The target is an ANR family transcriptional regulator from Enterobacterales, or possibly one domain of it: MDKYHQFARIAVKAECDECYLTALQFWQKSIKTKEGYLHREWVNKRIEMCKNKIARKQKNSYQFYAK

The starting binder is an antibody Fv, with its heavy chain (HC) and light chain (LC) each numbered sequentially: VH: EVQLVESGGGLVQPGGSLRLSCAASKLNLGILGMNWVRQAPGKGLEWVGEIKPKEQGSTTHYAESVKGRFTISRDDSKNSLYLQMNSLKTEDTAVYYCARNHVDLDNDTGAGNGLSPWGQGTTVTVSS VL: DIVMTQTPLSLSVTPGQPASISCKSSQSVEDDADDLLLNWVLQKPGQSPQRLIYEASNRDSGVPDRFSGSGSGTDFTLKISRVEAEDVGVYYCMQTLGNPTFGQGTKLEIK

Predicted structure:
């Protein structure tokens, strides 16, 4: 299995587990592979989704602690 | 706007113990990795250890110079990071910083590597 | 551990002149996605460290474009095209491929 598919498989599993930091890290690894360029538009959308999920968790937790 | 503030530093004798705390404003300490880094007087920076995000099991890793003596923990209910230092040596005299693993959430650069932000530091002096 | 070696350890520069700092790692700091896990950190007098450059060449937010990072393999360079008084401090390279390790630091002064 090429590096792109190795990383993408891990990223997809992490998304299913709602582990968005792990997913983000492996999507970012995947896009830098030779095969990852072929999937770049899709992978960039996954990256943005993971970033948004992490940012929301950070903001929601901040509001909880600020009370 | 995001701030990290260390506390708990002080003077302690060799063989003693001390617990440092790191508090954050506008930052949840469990979502991203956290680190302790120290700087001895007049010296450079030395990484002490890390605690992984909660989603990655909150596992810890340590520099060889402190392994077995220092313990990093996080209390998610208090949003606080701790460094428990036991069996202190004069070589442990330093300013201690907490620092977050960087992740770029607001632009198109990749996931961050390195440490940002850094706290203000708290001073530990180990002396007879 | 990966050893980071900086040269020079001290640098005195006339304002407006360029400066260059070298960092060499004892082994490659390239990860399995070919990213260079090399950072530059500045500690200004009396302040906490702050990140300047990540992944060898990317400026952190708010870092002036007179700062540039470059390098590959085990050899990395930080350049300041025109040194200003506010650039005074100690510059560290740091790798994050393994347990983080820092260079010895390079003290930049204005003469």
């Amino acid at each position: 299995m090429d590096k792109y598919h190795q990383f993408a498989r891990i990223a997809v599993k992490a998304e299913c587990d709602e582990c968005y930091l792990t997913a983000l890290q492996f999507w970012q690894k995947s896009i830098k592979t030779k095969e990852g360029y072929l999937h770049r538009e899709w992978v960039n959308k996954r990256i943005e989704m993971c970033k948004n999920k992490i940012a929301r968790k950070q903001k929601n937790s901040y509001q909880f602690y600020a009370k | 706007e995001v701030q990290l503030v260390e506390s708990g530093g002080g003077l302690v004798q060799p063989g003693g113990s001390l617990r440092l705390s790191c508090a954050a404003s506008k930052l949840n300490l469990g979502i991203l990795g956290m680190n302790w880094v120290r700087q001895a007087p007049g010296k450079g920076l030395e990484w002490v250890g890390e605690i992984k995000p909660k989603e990655q099991g909150s596992t810890t890793h340590y520099a060889e110079s402190v392994k077995g003596r220092f313990t990093i923990s996080r209390d998610d209910s208090k949003n606080s990071l701790y460094l428990q230092m036991n069996s202190l040596k004069t070589e442990d005299t330093a300013v201690y910083y907490c620092a977050r693993n960087h992740v770029d959430l607001d632009n198109d650069t990749g996931a961050g590597n390195g440490l940002s932000p850094w706290g203000q530091g708290t001073t530990v002096t180990v002396s007879s | 551990d990966i050893v980071m070696t900086q040269t020079p350890l001290s640098l005195s520069v006339t304002p407006g002149q360029p400066a260059s700092i070298s960092c060499k790692s004892s082994q490659s700091v390239e990860d399995d996605a070919d990213d260079l896990l090399l950072n530059w950190v500045l500690q200004k007098p009396g302040q906490s460290p702050q990140r300047l450059i990540y992944e060898a060449s990317n400026r952190d937010s708010g870092v002036p474009d007179r700062f540039s990072g470059s390098g590959s393999g085990t050899d990395f360079t930080l350049k300041i095209s025109r040194v200003e008084a506010e650039d005074v401090g100690v510059y560290y390279c740091m790798q994050t491929l393994g347990n983080p390790t820092f260079g010895q630091g390079t003290k930049l002064e204005i003469k």

Everything said here about binding, structures and outcomes alike, comes from computational prediction rather than measurement.

What happens when HC E55I in CDR-H2 is combined with HC A111S in CDR-H3? The variant ranks lower than the starting design, which remains the baseline. HC E55 lies against target C19 and L21 and hydrogen bonds to the backbone of target Y20, L21 and T22, as well as the T22 side chain. The backbone of HC A111 bonds to target Q28. The variant cannot be placed reliably on the target. Isoleucine's inability to form side-chain hydrogen bonds is a plausible cause, though either change could contribute.

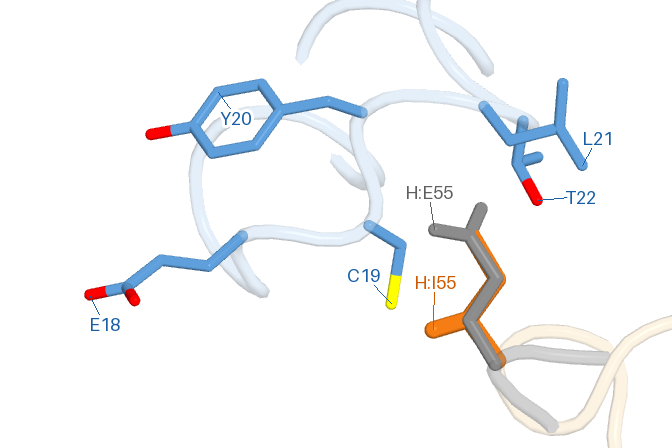
HC E55I beside target E18 through T22, with the old side chain gray, the new one orange and target residues blue. Dashes in these pictures mark polar contacts in a single prediction; the text goes by what most predictions agree on, which may be fewer bonds.

How does HC A111S fare alongside HC N28M in CDR-H1? This pair ranks about level with the baseline and is not kept. Methionine gives up the asparagine's hydrogen bond to target S61 but rests against S61 and Y65, while HC S111 loses the backbone bond and only grazes target Q28 and K32. Since the serine is tolerated here, suspicion for the previous result falls mainly on HC E55I.

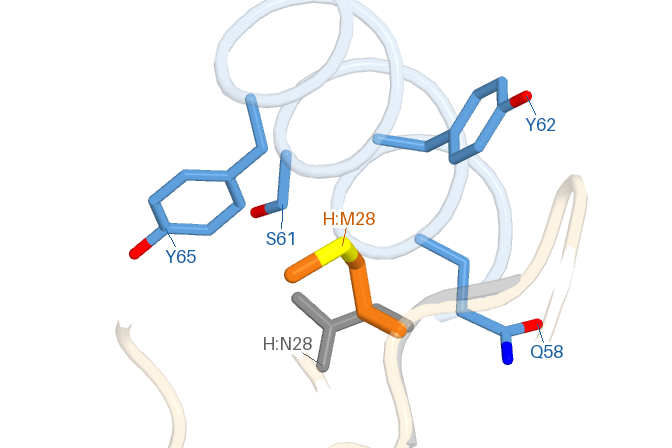
HC N28M with target Q58, S61, Y62 and Y65.

What comes of HC L105V in CDR-H3 together with LC D31R in CDR-L1? Predicted binding is about the same, and the baseline stays. The smaller valine still touches target K51 but no longer reaches I54 or A55. LC D31 and its neighbour LC D32 both lose their salt bridges to target K29, as might be expected with an arginine facing a lysine. The contacts do not explain why these losses cost so little.

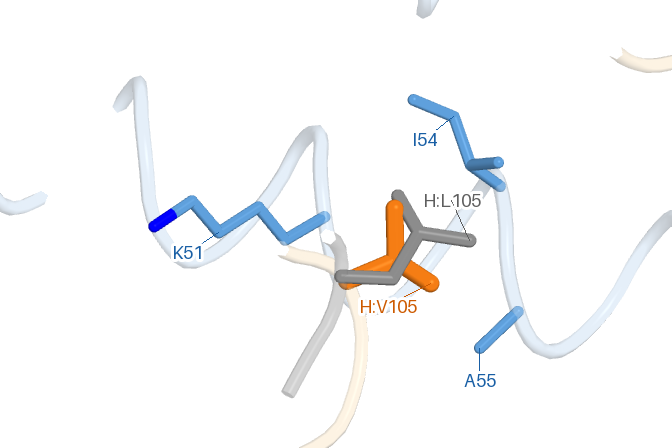
HC L105V beside target K51, I54 and A55.

Suppose CDR-H1 takes the adjacent changes HC K26G and HC L27F: what follows? The ranking hardly moves, and neither is carried forward. Glycine removes the side chain that lay against target Y62, and phenylalanine, like the leucine before it, only skims target Q58. The backbone of HC N28 gains a hydrogen bond to target Q58, while HC Q56 loses one to target Q25, so small gains and losses may cancel.

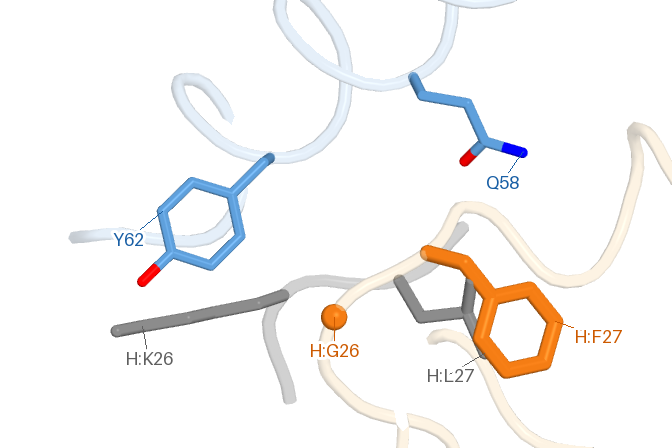
HC K26G and HC L27F near target Q58 and Y62.

Where do HC E55Y and LC D31V leave the design? It is predicted to bind more weakly, so the baseline holds. Tyrosine replaces the carboxylate that bonds to target Y20 through T22, and valine removes a salt bridge partner of target K29. No dependable arrangement of the complex emerges. Because replacing LC D31 was tolerated earlier, the bulky ring at HC 55 is the likelier cause.

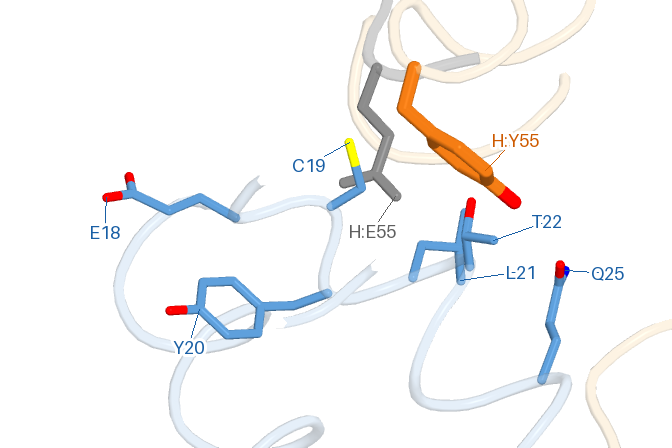
HC E55Y, overlaid on the baseline's pose, with target E18 through T22 and Q25.

What is the effect of HC D108N in CDR-H3 with LC D35E in CDR-L1? The variant ranks far higher and becomes the baseline. HC 108 just brushes target K51 before and after, and the longer LC E35 keeps the aspartate's packing and salt bridge with target K32. Elsewhere, the HC N28 backbone gains a bond to target Q58, and LC A33 meets target F7. Those same gains appeared with HC K26G and L27F without benefit, so the contacts do not account for the jump, and neither change can claim it alone.

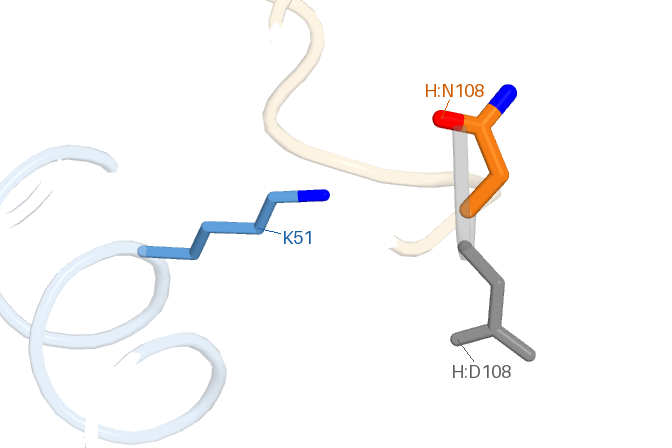
HC D108N next to target K51.

How does this baseline respond to HC Q56Y in CDR-H2 and HC D104Q in CDR-H3? Predicted binding is much weaker, and both are dropped. In the baseline, HC Q56 hydrogen bonds to target T22, and the HC D104 backbone bonds to target K51. The variant's placement is too uncertain to read new contacts from. Tyrosine may crowd the polar site around target T22, or losing the aspartate may alter the shape of CDR-H3, but the trial cannot separate these possibilities.

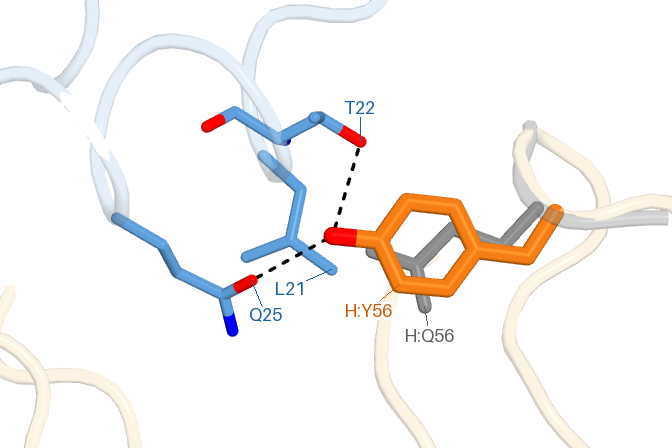
HC Q56Y with target L21, T22 and Q25.

What does HC E55K do on its own? It ranks far lower, leaving the baseline in place. The complex no longer settles into a credible geometry, and this time a single change is responsible. Glutamate can accept hydrogen bonds from backbone NH groups, which are often left unpaired where a helix begins, as one does at target Y20. Lysine is a positively charged donor, so it presumably cannot cap the helix in that way.

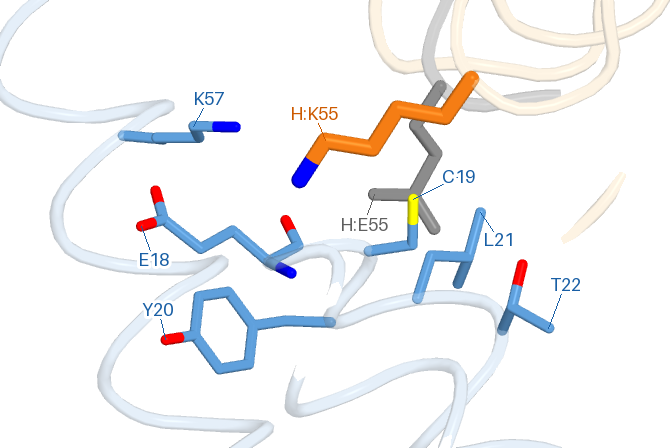
HC E55K, overlaid on the baseline's pose, with target E18 through T22 and K57.

And what if the only change is LC E35M? Predicted binding is essentially unchanged, and the baseline keeps its glutamate. Methionine still lies along target K32 but has no charge with which to form a salt bridge. That ion pair therefore seems dispensable, perhaps because the attraction between the charges only just repays the cost of drawing them out of water.

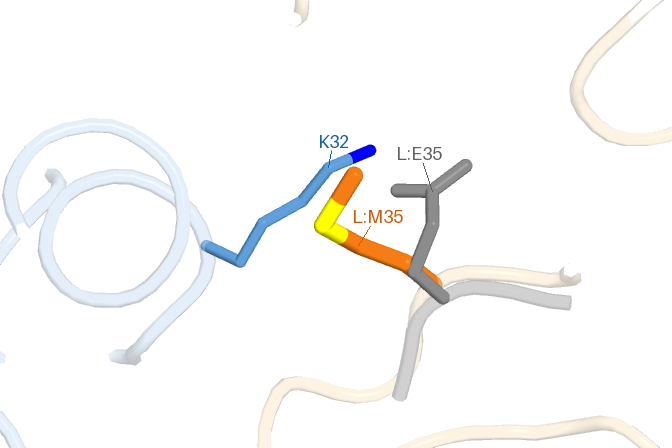
LC E35M beside target K32.

How does threonine compare at the same position, in LC E35T? This variant is predicted to bind more tightly and takes over as the baseline. A hydrogen bond to target K32 replaces the glutamate's packing and salt bridge. Aspartate, glutamate and methionine all reach this lysine too, so contact alone is not the distinction. A short, neutral, polar side chain may engage it while giving up less hydration than an acid and less freedom of motion than methionine.

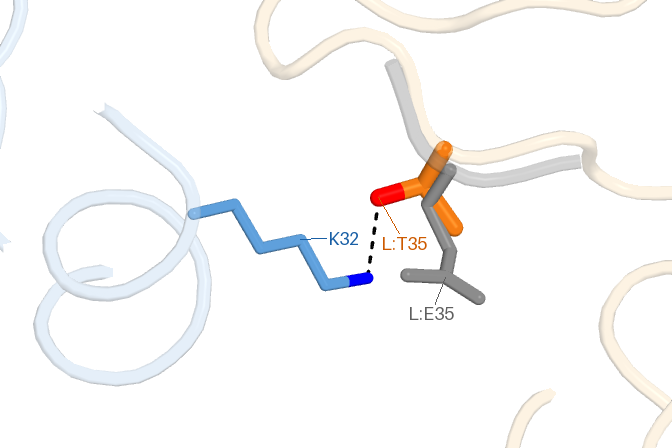
LC E35T beside target K32.

What does HC L27F do without an accompanying change? It ranks about the same and is not adopted. Leucine and phenylalanine both make only glancing contact with target Q58 and Y62. A larger hydrophobic side chain generally helps when there is a surface to bury it against, and the target appears to offer little here.

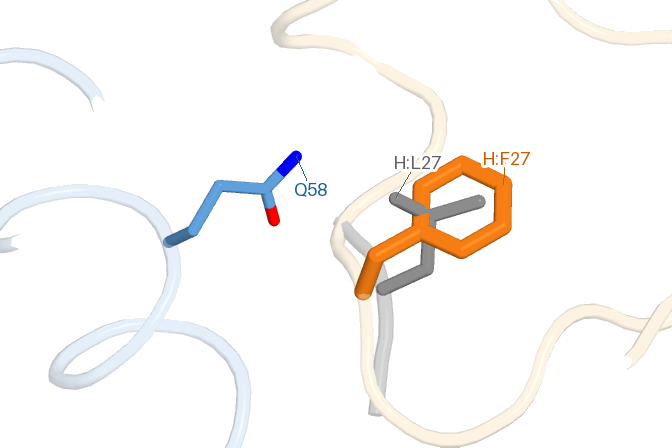
HC L27F near target Q58.

What about removing that side chain with HC L27G? The ranking is again level, and leucine stays. Glycine sits at the fringe of target Q58, S61 and Y62, no more engaged than leucine was. With an aromatic ring and a bare backbone both tolerated, the side chain at HC 27 seems to contribute little to the interface.

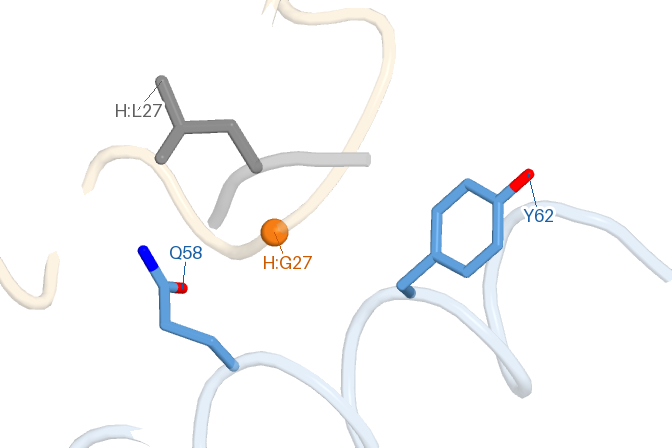
HC L27G near target Q58 and Y62.

How do HC K26G and HC L27F behave now that the baseline carries HC N108 and LC T35? The pair makes no appreciable difference to predicted binding and is set aside. The lysine's packing against target Y62 dwindles to a light touch, and phenylalanine remains at the edge of target Q58 and Y62. The same result in two backgrounds suggests that this stretch of CDR-H1 is permissive.

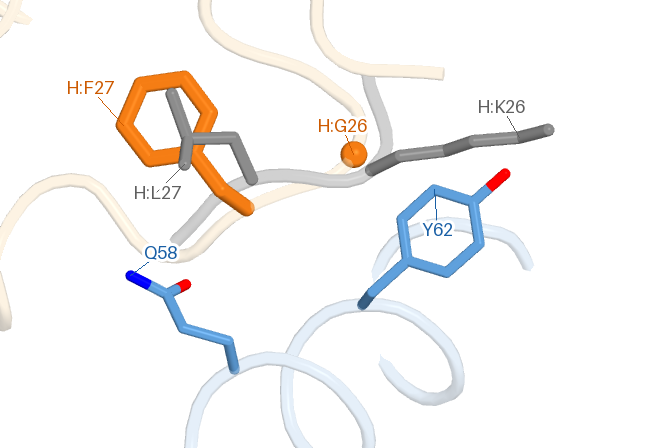
HC K26G and HC L27F with target Q58 and Y62.

What follows from HC L32Y in CDR-H1 combined with HC N108I in CDR-H3? The design ranks higher, and both changes enter the baseline. Tyrosine trades the leucine's contact with target L21 for a hydrogen bond to target Q58. Isoleucine settles against target N44 and E48, whereas asparagine scarcely reached E48 and K51. Even polar helix residues offer carbon atoms for a hydrophobic side chain to lie on. In addition, HC V103 now covers target L21, and the HC G110 backbone bonds to target Q28 and K51. CDR-H3 may be seated more snugly, although the gain belongs to the pair.

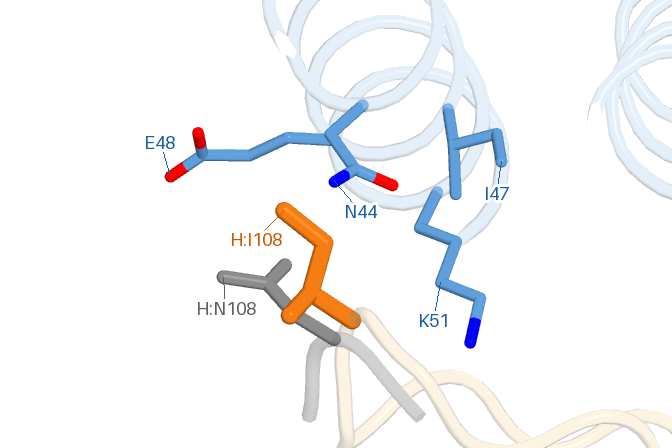
HC N108I among target N44, I47, E48 and K51.

Where does HC E55L rank against this baseline? It falls far lower and is discarded. Leucine is close to glutamate in size and could in principle touch target C19 and L21, but its side chain cannot hydrogen bond to target Y20 through T22. The prediction yields no trustworthy binding mode, which suggests that filling the space is not enough.

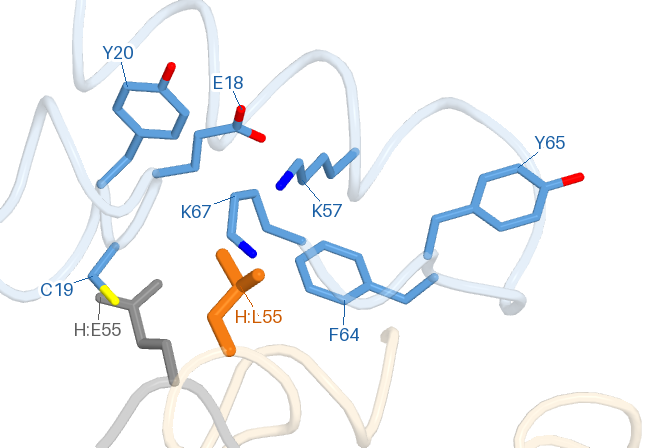
HC L55 replacing E55 (E55L), with target residues including E18, C19, Y20, K57 and Y65.

What is the result of HC G110V in CDR-H3 with LC D32K in CDR-L1? The variant is predicted to bind much more weakly, and the baseline stands. Valine keeps the backbone bond to target Q28 but loses the one to K51, and HC I108 slips off target E48. LC K32 retains a backbone bond to target K3 but loses the aspartate's packing against target F7 and K29 and its salt bridge to K29, which LC D31 picks up. Valine may distort a loop that needs glycine's flexibility, and lysine may be repelled by target K29, but neither effect is isolated.

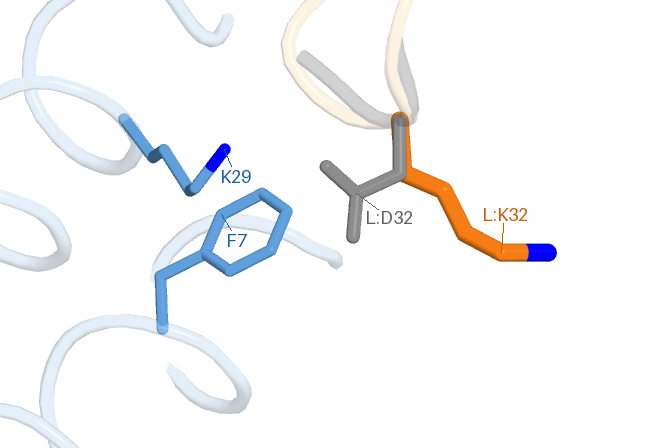
LC D32K with target F7 and K29.

How does the design take the single change HC E55V? It ranks far below the baseline, which keeps its glutamate. Valine is short, branched and nonpolar, with nothing to replace the hydrogen bonds to target Y20, L21 and T22. As with leucine, the binder's position on the target is left unresolved, consistent with those bonds anchoring it.

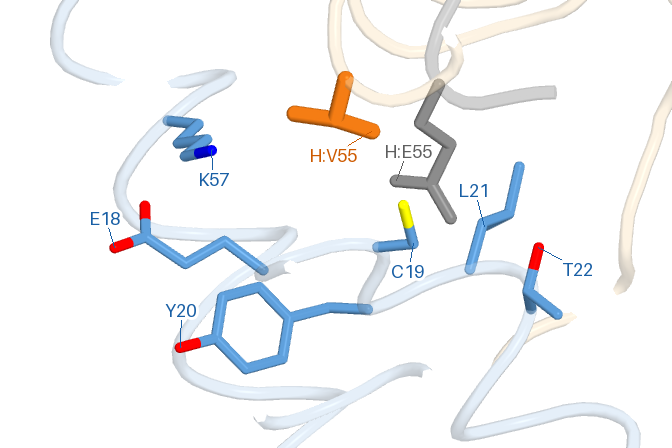
HC E55V with target E18 through T22 and K57.

What happens when HC K26S is paired with HC E55D? Predicted binding is weaker, and neither change is kept. Serine preserves the backbone bond to target Q58 but loses contact with Y62. Aspartate still touches target C19 and bonds to the backbone of Y20 and L21, yet it neither bonds to T22 nor packs against L21. Since losing HC K26 was tolerated before, the likelier explanation is that aspartate has the charge for this site but, being a carbon shorter, lacks the reach.

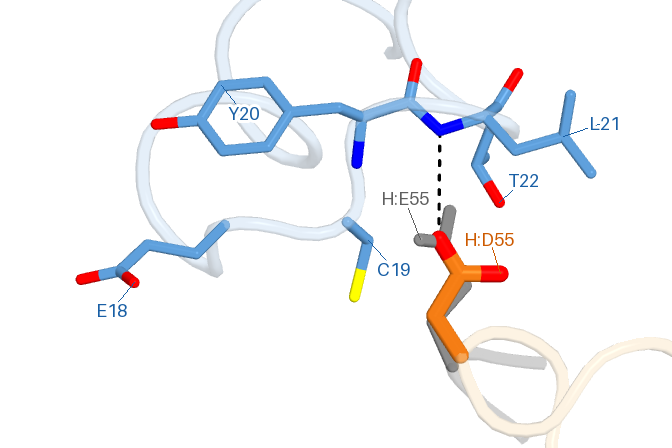
HC E55D beside target E18 through T22.

The best design overall carries HC L32Y, HC D108I and LC D35T relative to the start, ranks far higher than it, and has a confidently predicted interface: VH: EVQLVESGGGLVQPGGSLRLSCAASKLNLGIYGMNWVRQAPGKGLEWVGEIKPKEQGSTTHYAESVKGRFTISRDDSKNSLYLQMNSLKTEDTAVYYCARNHVDLDNITGAGNGLSPWGQGTTVTVSS VL: DIVMTQTPLSLSVTPGQPASISCKSSQSVEDDADTLLLNWVLQKPGQSPQRLIYEASNRDSGVPDRFSGSGSGTDFTLKISRVEAEDVGVYYCMQTLGNPTFGQGTKLEIK

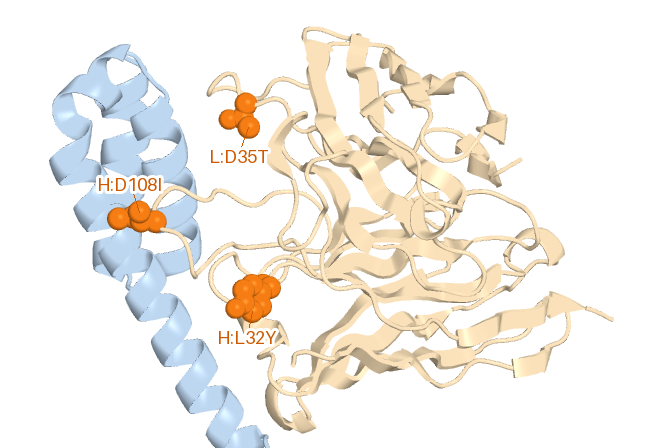
The whole final complex, with the target pale blue, the binder pale orange and the side chains that differ from the start as orange spheres.

So what does this target want from a binder? Above all, the predictions favor glutamate at HC 55, an acceptor long enough to engage the start of the helix at target Y20 through T22. Next to it, polar HC Q56 bonds to target T22 and Q25, while HC P53 and V103 cover target L21. In CDR-H3, the favored design has hydrophobic HC I108 against target N44 and E48, and backbone bonds from HC D104, N107 and G110 to target K51. In CDR-H1, HC Y32 offers a hydrogen bond to target Q58, though its benefit is seen only together with HC I108. On the light chain, the predictions favor a small, neutral threonine at LC 35 facing target K32, with acidic LC D32 and LC E55 paired with target K29 and K32 respectively.

The changes tried at HC 26, 27, 28 and 105 and at LC 31 suggest some latitude there. The clearest thing to avoid is replacing HC E55, since every variant that does so ranks lower, even with aspartate. The predictions also weigh heavily against HC Q56Y with HC D104Q, and against HC G110V with LC D32K, so they favor leaving those polar residues and that loop glycine in place.